# A nanobody against an Amphi-Trp domain-containing protein

The binder covered a patch where a short helix, a loop and an exposed β-strand lie together on the target, an Amphi-Trp domain-containing protein from a SAR202 cluster bacterium. All structures and outcomes here were computed, not measured.

Target sequence: MNTSDSNEKSKVDSEFQKYSLVGSPFKDQLKELDRLIEKTKSGTNIQIETDQENLIAIAPMKAMQGKLKCSISKSETNNWLLKLKIN

Starting nanobody: QVQLQESGGGLVQAGGSLRLSCAASGSNLSNDKAGWYRQAPGKQRELLASINSGGSTKYADSVKDRFTISRDNAKNTVYLQINSLKPEDTAVYYCNSRLKINEYAYIDYWGQGTQVTVSS

The two are predicted to dock like this:
Amino acid sequence: MNTSDSNEKSKVDSEFQKYSLVGSPFKDQLKELDRLIEKTKSGTNIQIETDQENLIAIAPMKAMQGKLKCSISKSETNNWLLKLKIN
Amino acid sequence: QVQLQESGGGLVQAGGSLRLSCAASGSNLSNDKAGWYRQAPGKQRELLASINSGGSTKYADSVKDRFTISRDNAKNTVYLQINSLKPEDTAVYYCNSRLKINEYAYIDYWGQGTQVTVSS
Repeated sequence: MNTSDSNEKSKVDSEFQKYSLVGSPFKDQLKELDRLIEKTKSGTNIQIETDQENLIAIAPMKAMQGKLKCSISKSETNNWLLKLKIN
Repeated sequence: QVQLQESGGGLVQAGGSLRLSCAASGSNLSNDKAGWYRQAPGKQRELLASINSGGSTKYADSVKDRFTISRDNAKNTVYLQINSLKPEDTAVYYCNSRLKINEYAYIDYWGQGTQVTVSS
């Protein structure tokens, strides 16, 4: 069982460092995602806002390769949020 | 696109009950882990109950024995029965659906919330 069905109490996920890639070309966003993944591996919780569905399409694979937990949701501005942290 | 819509909130006297509903469109909730959360003013959003794709349920200690989560797959709807309500249960109640993509990645969908107000 990969997803915990256990009761996840409401958690405060404070201390995410927040980044926005909205408005940058996809190539630049991809490069920044790779950099932020390395920062996440160092122990920093990272939140990324992106307007690029292409970035969202590849993030799960990059998270798996880096053994990082990756949460995807809609942002308040109707873009995408990626949350990355050590598994 | 996936949309979740909560309903069933309102004003209720202490000791009363409400049934909250979360209707989904754009996805099949039976394949997701669904959950109910609440957030009171000035407080953090807290998980109350979840139901996985296999039908197993989990509850926060603060609400076990008073709250019951269930799912009606034919209606693509998840319910939260909330009984023996106390003023402390006053909050906005949110539905969540979590779609697993792989071992490390998931997508969260959230509803807009429904207000529950319990008067003393």

Residues are numbered sequentially along each chain, not by an antibody scheme. The starting nanobody made its contacts through CDR3. Its I101 and N102 met the target's helix around P60 and M64, while residues 104 to 108 ran alongside the target's strand, hydrogen bonding to the backbone of C70 and I72. Each variant was compared with its parent, the best design up to that point.

## 1. N52F

With N52F in CDR2, predicted binding was essentially unchanged. Neither the polar asparagine nor the aromatic phenylalanine made lasting contact with the target, although the binder settled a little differently. The edit was not kept.

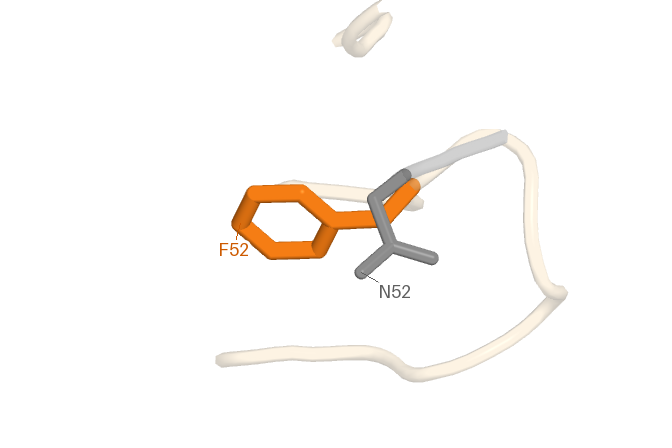
N52F, with the old binder overlaid on the new pose, the old side chain gray and the new one orange; target residues, blue in close-ups, are too distant to appear. These views use one predicted model apiece and draw its polar contacts as dashes; only those that persist from model to model count as bonds in the text.

## 2. D108E

D108E in CDR3 was predicted to improve binding and became part of the parent. The aspartate had hydrogen bonded to the target's S71. Glutamate, with the same charge and an extra methylene, lost that bond but kept the backbone pairing with I72 as the binder repositioned. The contacts do not explain the gain, but they suggest that the bond to S71 was dispensable.

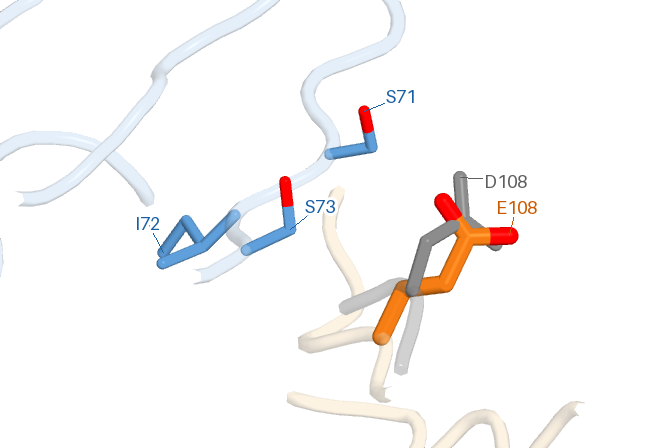
D108E beside target residues S71, I72 and S73.

## 3. N102S, Y104H and Y106F

Combining N102S, Y104H and Y106F in CDR3 gave a far poorer predicted binder, which was discarded. In the parent, N102 hydrogen bonded to the backbone of the target's P60 and touched M64. The binder's Y104 nestled among M64, K67, L68 and N87, and its Y106 lay over S71. The variant could not be placed reliably on the target, and the loss cannot be assigned to any one edit.

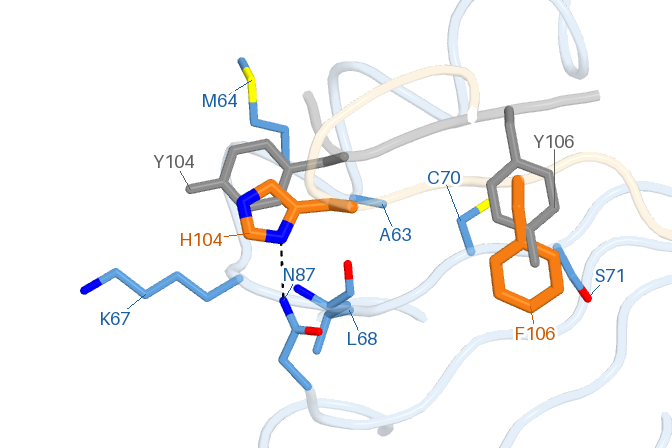
Y104H and Y106F with target residues including M64, K67, L68 and S71.

## 4. A105V

The CDR3 variant A105V scored far below the parent and was dropped. The alanine's methyl group had fitted against the target's P60 and C70, where helix and strand meet. With valine, no dependable binding position emerged. A side chain that branches so near the backbone was probably too bulky for this space.

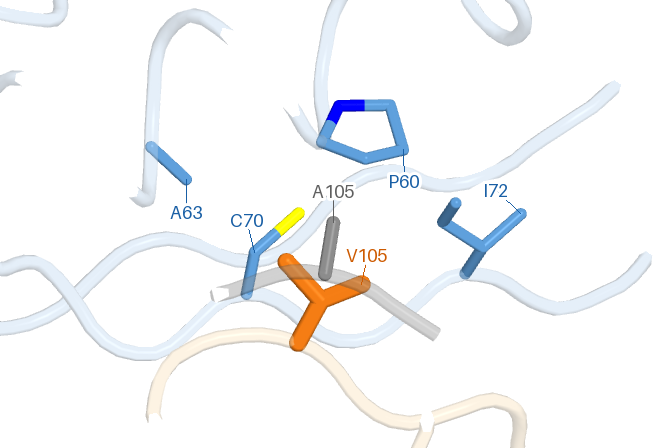
A105V among target residues P60, A63, C70 and I72.

## 5. I107M

I107M in CDR3 left predicted binding about the same. The flexible methionine rested against the target's I72, as isoleucine had, so either hydrophobic side chain seemed acceptable. The binder moved, and its A105 lost contact with C70. The parent was retained.

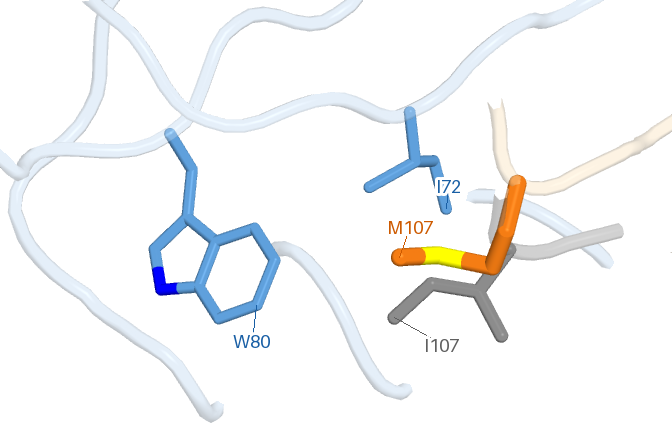
I107M near target residues I72 and W80.

## 6. N102G, Y106V and I107M

The CDR3 edits N102G, Y106V and I107M were together predicted to impair binding severely, and the variant was set aside. Its placement was too uncertain to describe contacts. Glycine removed the side chain that had reached the target's P60 and M64, and valine replaced the ring over S71. I107M alone had been tolerated, so suspicion fell on the other two edits or on the combination.

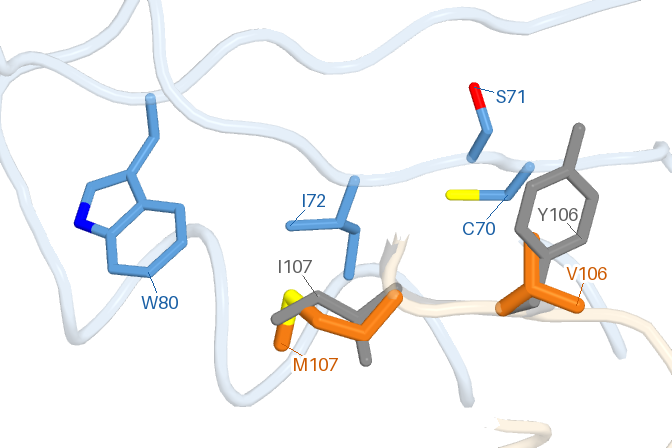
Y106V and I107M overlaid on the parent's pose, with target residues C70, S71, I72 and W80.

## 7. R98E

R98E in CDR3 made a better predicted binder and was carried forward. Neither residue had a persistent contact with the target. The binder shifted, loosening the contacts of its A105 with C70 and its I107 with I72, which does not account for an improvement. The charge reversal may have suited a target surface bearing lysines such as K67 and K69, or altered the shape of CDR3.

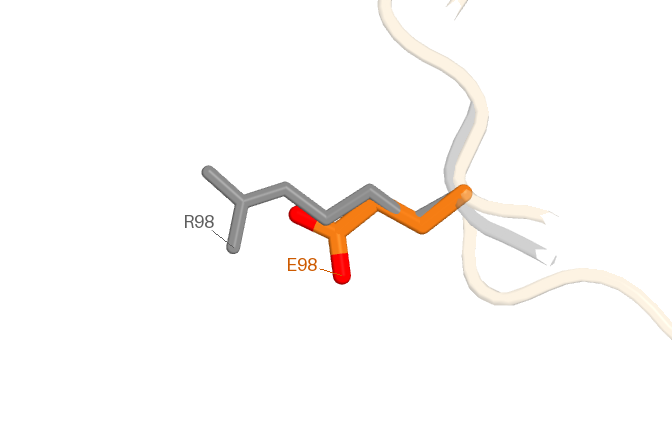
R98E, with the old binder overlaid on the new pose and no target residue near enough to draw.

## 8. I101Q, Y104F and Y106H

With I101Q, Y104F and Y106H in CDR3, predicted binding was sharply reduced, and the parent stayed. Glutamine put a polar group where I101 had touched the target's P60. Phenylalanine removed the hydroxyl of Y104, and histidine replaced a ring that now lay against K69 and S71. The prediction gave no trustworthy arrangement of the complex, and the edits' separate effects are unknown.

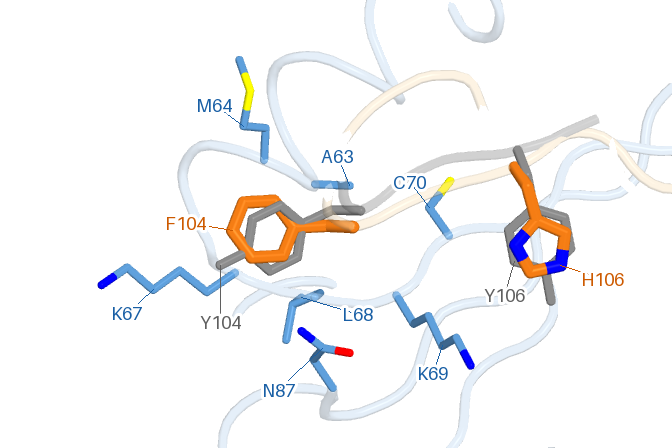
Y104F and Y106H overlaid on the parent's pose, with target residues including M64, K67, L68 and K69.

## 9. Y106V

Y106V alone scored about level with the parent and was not adopted. Valine, which is well suited to β-strands, kept the backbone hydrogen bonds to the target's C70 and I72 and still touched S71, though it no longer reached K69. Elsewhere, the binder's R45 formed a salt bridge with the target's D13, and A105 regained C70. An aromatic ring was apparently not required here.

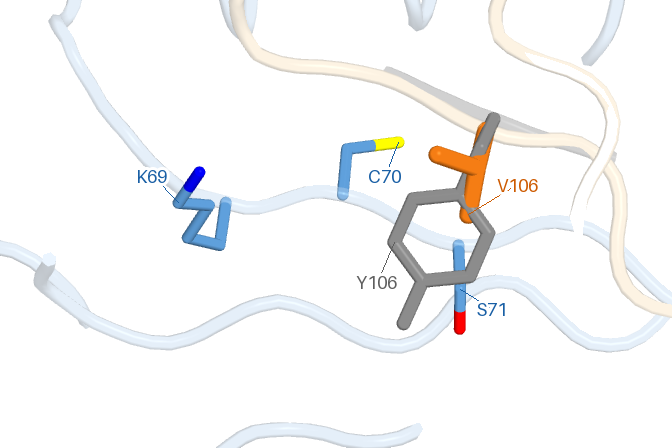
Y106V beside target residues K69, C70 and S71.

## 10. Y106R

The Y106R variant was predicted to bind worse and was rejected. Arginine preserved the backbone pairing but lost the tyrosine's contacts with the target's K69 and S71. The binder moved, bringing its A105 against C70 and its I107 against I72 and W80, yet these gains did not compensate. A positive charge was plausibly unwelcome so near K69.

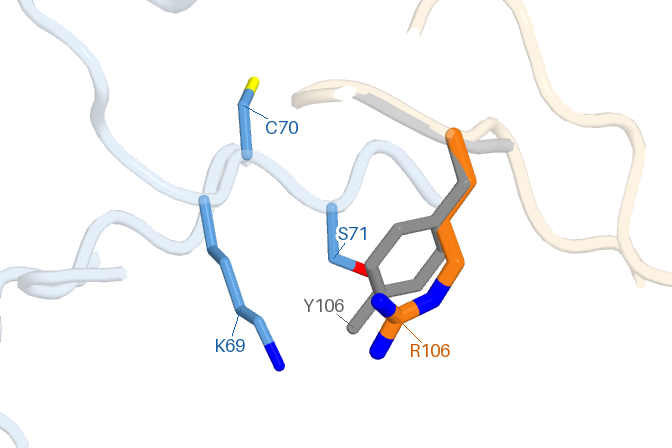
Y106R beside target residues K69, C70 and S71.

## 11. Y104D

Y104D in CDR3 gave a much poorer predicted binder and was not kept. Aspartate retained the backbone bond to the target's C70 and hydrogen bonded to N87, while the binder shifted and its I107 regained I72. However, the ring's packing against M64, K67, L68 and N87 was gone. A short, charged side chain probably could not replace that broad, largely nonpolar contact.

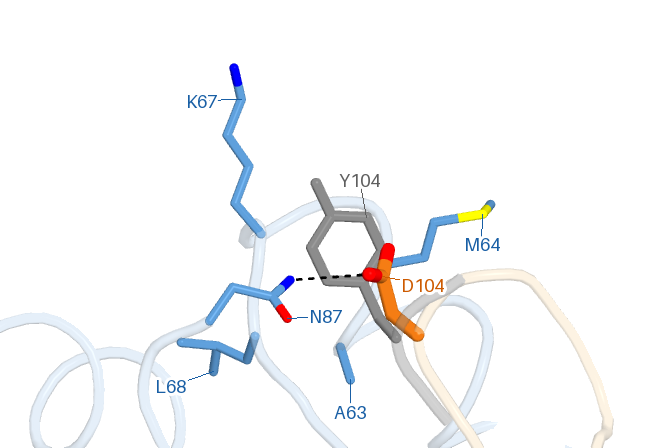
Y104D among target residues A63, M64, K67, L68 and N87.

## 12. L29I, Y106V and I107M

Predicted binding was improved by L29I in CDR1 together with Y106V and I107M, and this variant became the parent. Residue 29 stayed clear of the target. V106 kept the strand pairing and the contact with S71 but gave up K69. Whereas I107 had only grazed the target's I72, the longer M107 lay against both I72 and W80, and the binder's A105 again met C70.

Fuller hydrophobic packing may have helped, but no single edit can be credited: Y106V and I107M had each been neutral alone, and L29I was not tested separately. The same CDR3 pair appeared in variant 6, which points to N102G as the liability there, although the parents differed.

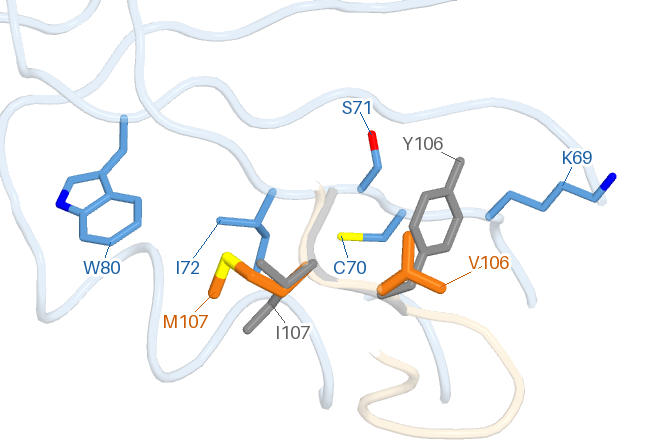
Y106V and I107M with target residues K69, C70, S71, I72 and W80.

## 13. D32N

D32N in CDR1 made no appreciable difference to predicted binding. It removed a negative charge at a position that did not engage the target before or after the edit. The parent kept its aspartate.

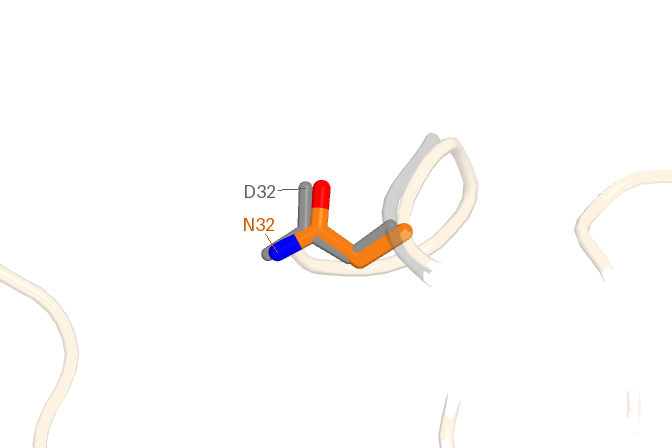
D32N, with no target residue near enough to draw.

## 14. A34V, K58D and K100A

A variant with A34V in CDR1, K58D in CDR2 and K100A in CDR3 scored much like the parent and was not taken further. None of the original residues had held a contact with the target. The new D58 formed a salt bridge with the target's K11, while the binder's M107 lost W80. These changes may have offset each other, or each may have mattered little.

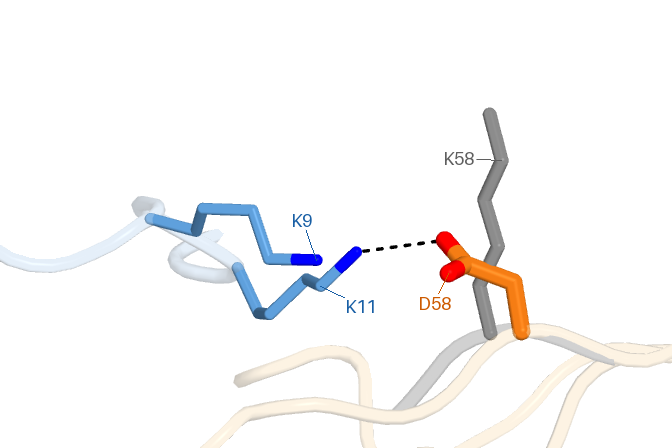
K58D near target residues K9 and K11.

## 15. E108S

Predicted binding was effectively unchanged by E108S, and glutamate was retained. Serine lost the contact that E108 by now made with the target's S71 but kept the backbone bond to I72. This position therefore seemed to need neither a long side chain nor a negative charge.

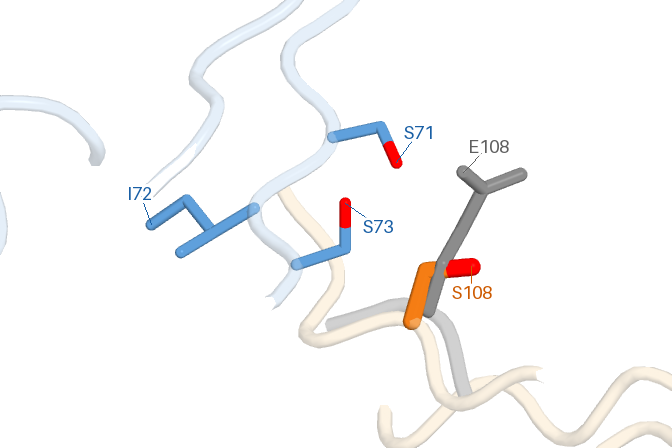
E108S beside target residues S71, I72 and S73.

## 16. A105L

A105L was predicted to impair binding and was dropped. Leucine kept the alanine's contacts with the target's P60 and C70 and also reached I72. The binder moved, and its E108 gained a hydrogen bond to S71 and a salt bridge with K83, but I101 and N102 lost their hold on the helix. The extra bulk probably pushed that part of CDR3 away, consistent with the crowding inferred for valine.

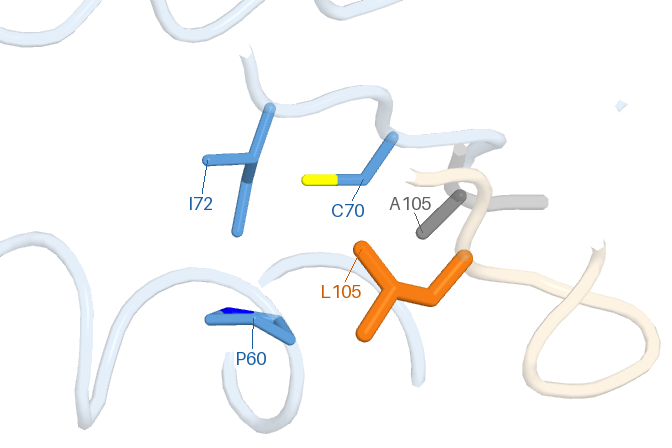
A105L among target residues P60, C70 and I72.

## 17. Y104D

Y104D, applied to the current parent, scored far below it and was rejected. Aspartate kept the backbone bond to the target's C70, touched M64 and formed a salt bridge with K69, but lost K67, L68 and N87. In the altered pose, the binder's L47 met the target's E8, and its E103 made a hydrogen bond with K69 involving the backbone. As in variant 11, new polar contacts apparently could not make up for the ring.

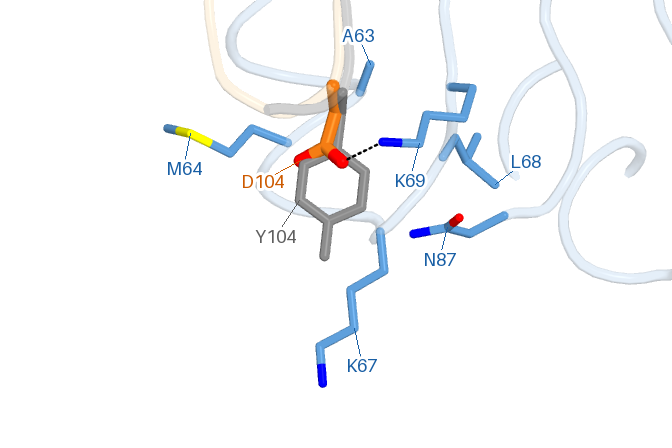
Y104D with target residues including M64, K67, L68, K69 and N87.

## 18. Y104T

Y104T gave a poorer predicted binder, though the drop was smaller than with aspartate. Threonine kept the backbone bond to the target's C70 and hydrogen bonded to the backbone of L68, but lost the tyrosine's packing. Since an uncharged replacement also fared worse, the missing ring was probably a cost in itself. The edit was not kept.

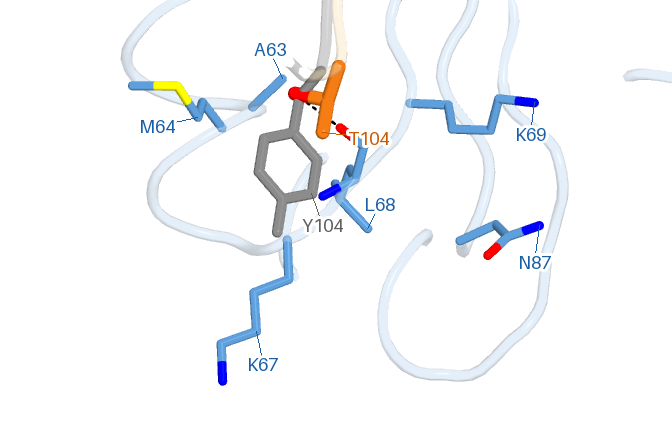
Y104T with target residues including M64, K67, L68 and N87.

## The best design

Variant 12 was the best overall, carrying L29I, R98E, Y106V, I107M and D108E. It was predicted to bind far better than the starting nanobody, with moderate confidence in the modelled interface.

Final sequence: QVQLQESGGGLVQAGGSLRLSCAASGSNISNDKAGWYRQAPGKQRELLASINSGGSTKYADSVKDRFTISRDNAKNTVYLQINSLKPEDTAVYYCNSELKINEYAVMEYWGQGTQVTVSS

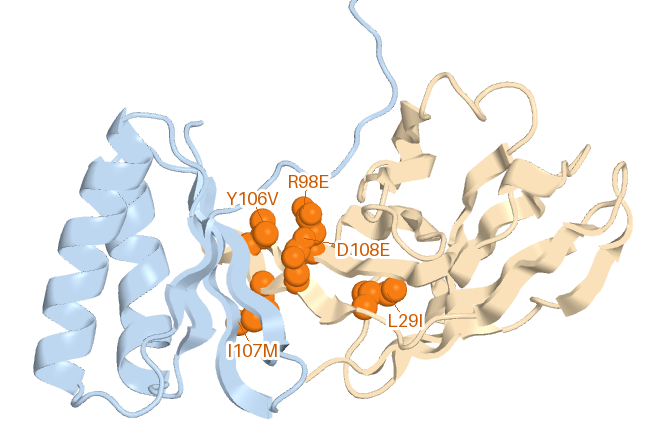
The final complex, with the target pale blue, the binder pale orange and the side chains that differ from the start as orange spheres.

## What the predictions favor

The predictions favor a CDR3 that pairs with the target's backbone at C70 and I72 through binder positions 104, 106 and 108, while I101 and N102 hold the helix at P60 and M64. Position 104 favors tyrosine, whose ring spans the target's M64, K67, L68 and N87. Position 105 favors the small alanine against P60 and C70.

The rest of the binder's strand is more permissive. Position 106 accepts tyrosine or valine, 107 suits a hydrophobic side chain that reaches the target's I72 and possibly W80, and 108 accepts glutamate or serine. Away from direct contact, glutamate is favored over arginine at 98.

The predictions argue against short polar residues at 104, added bulk at 105 and arginine at 106. Replacing I101 or N102 also looks risky, although they were changed only alongside other edits. No variant that gained a salt bridge scored above its parent, so such bridges appear to be no substitute for a close fit along the helix and strand.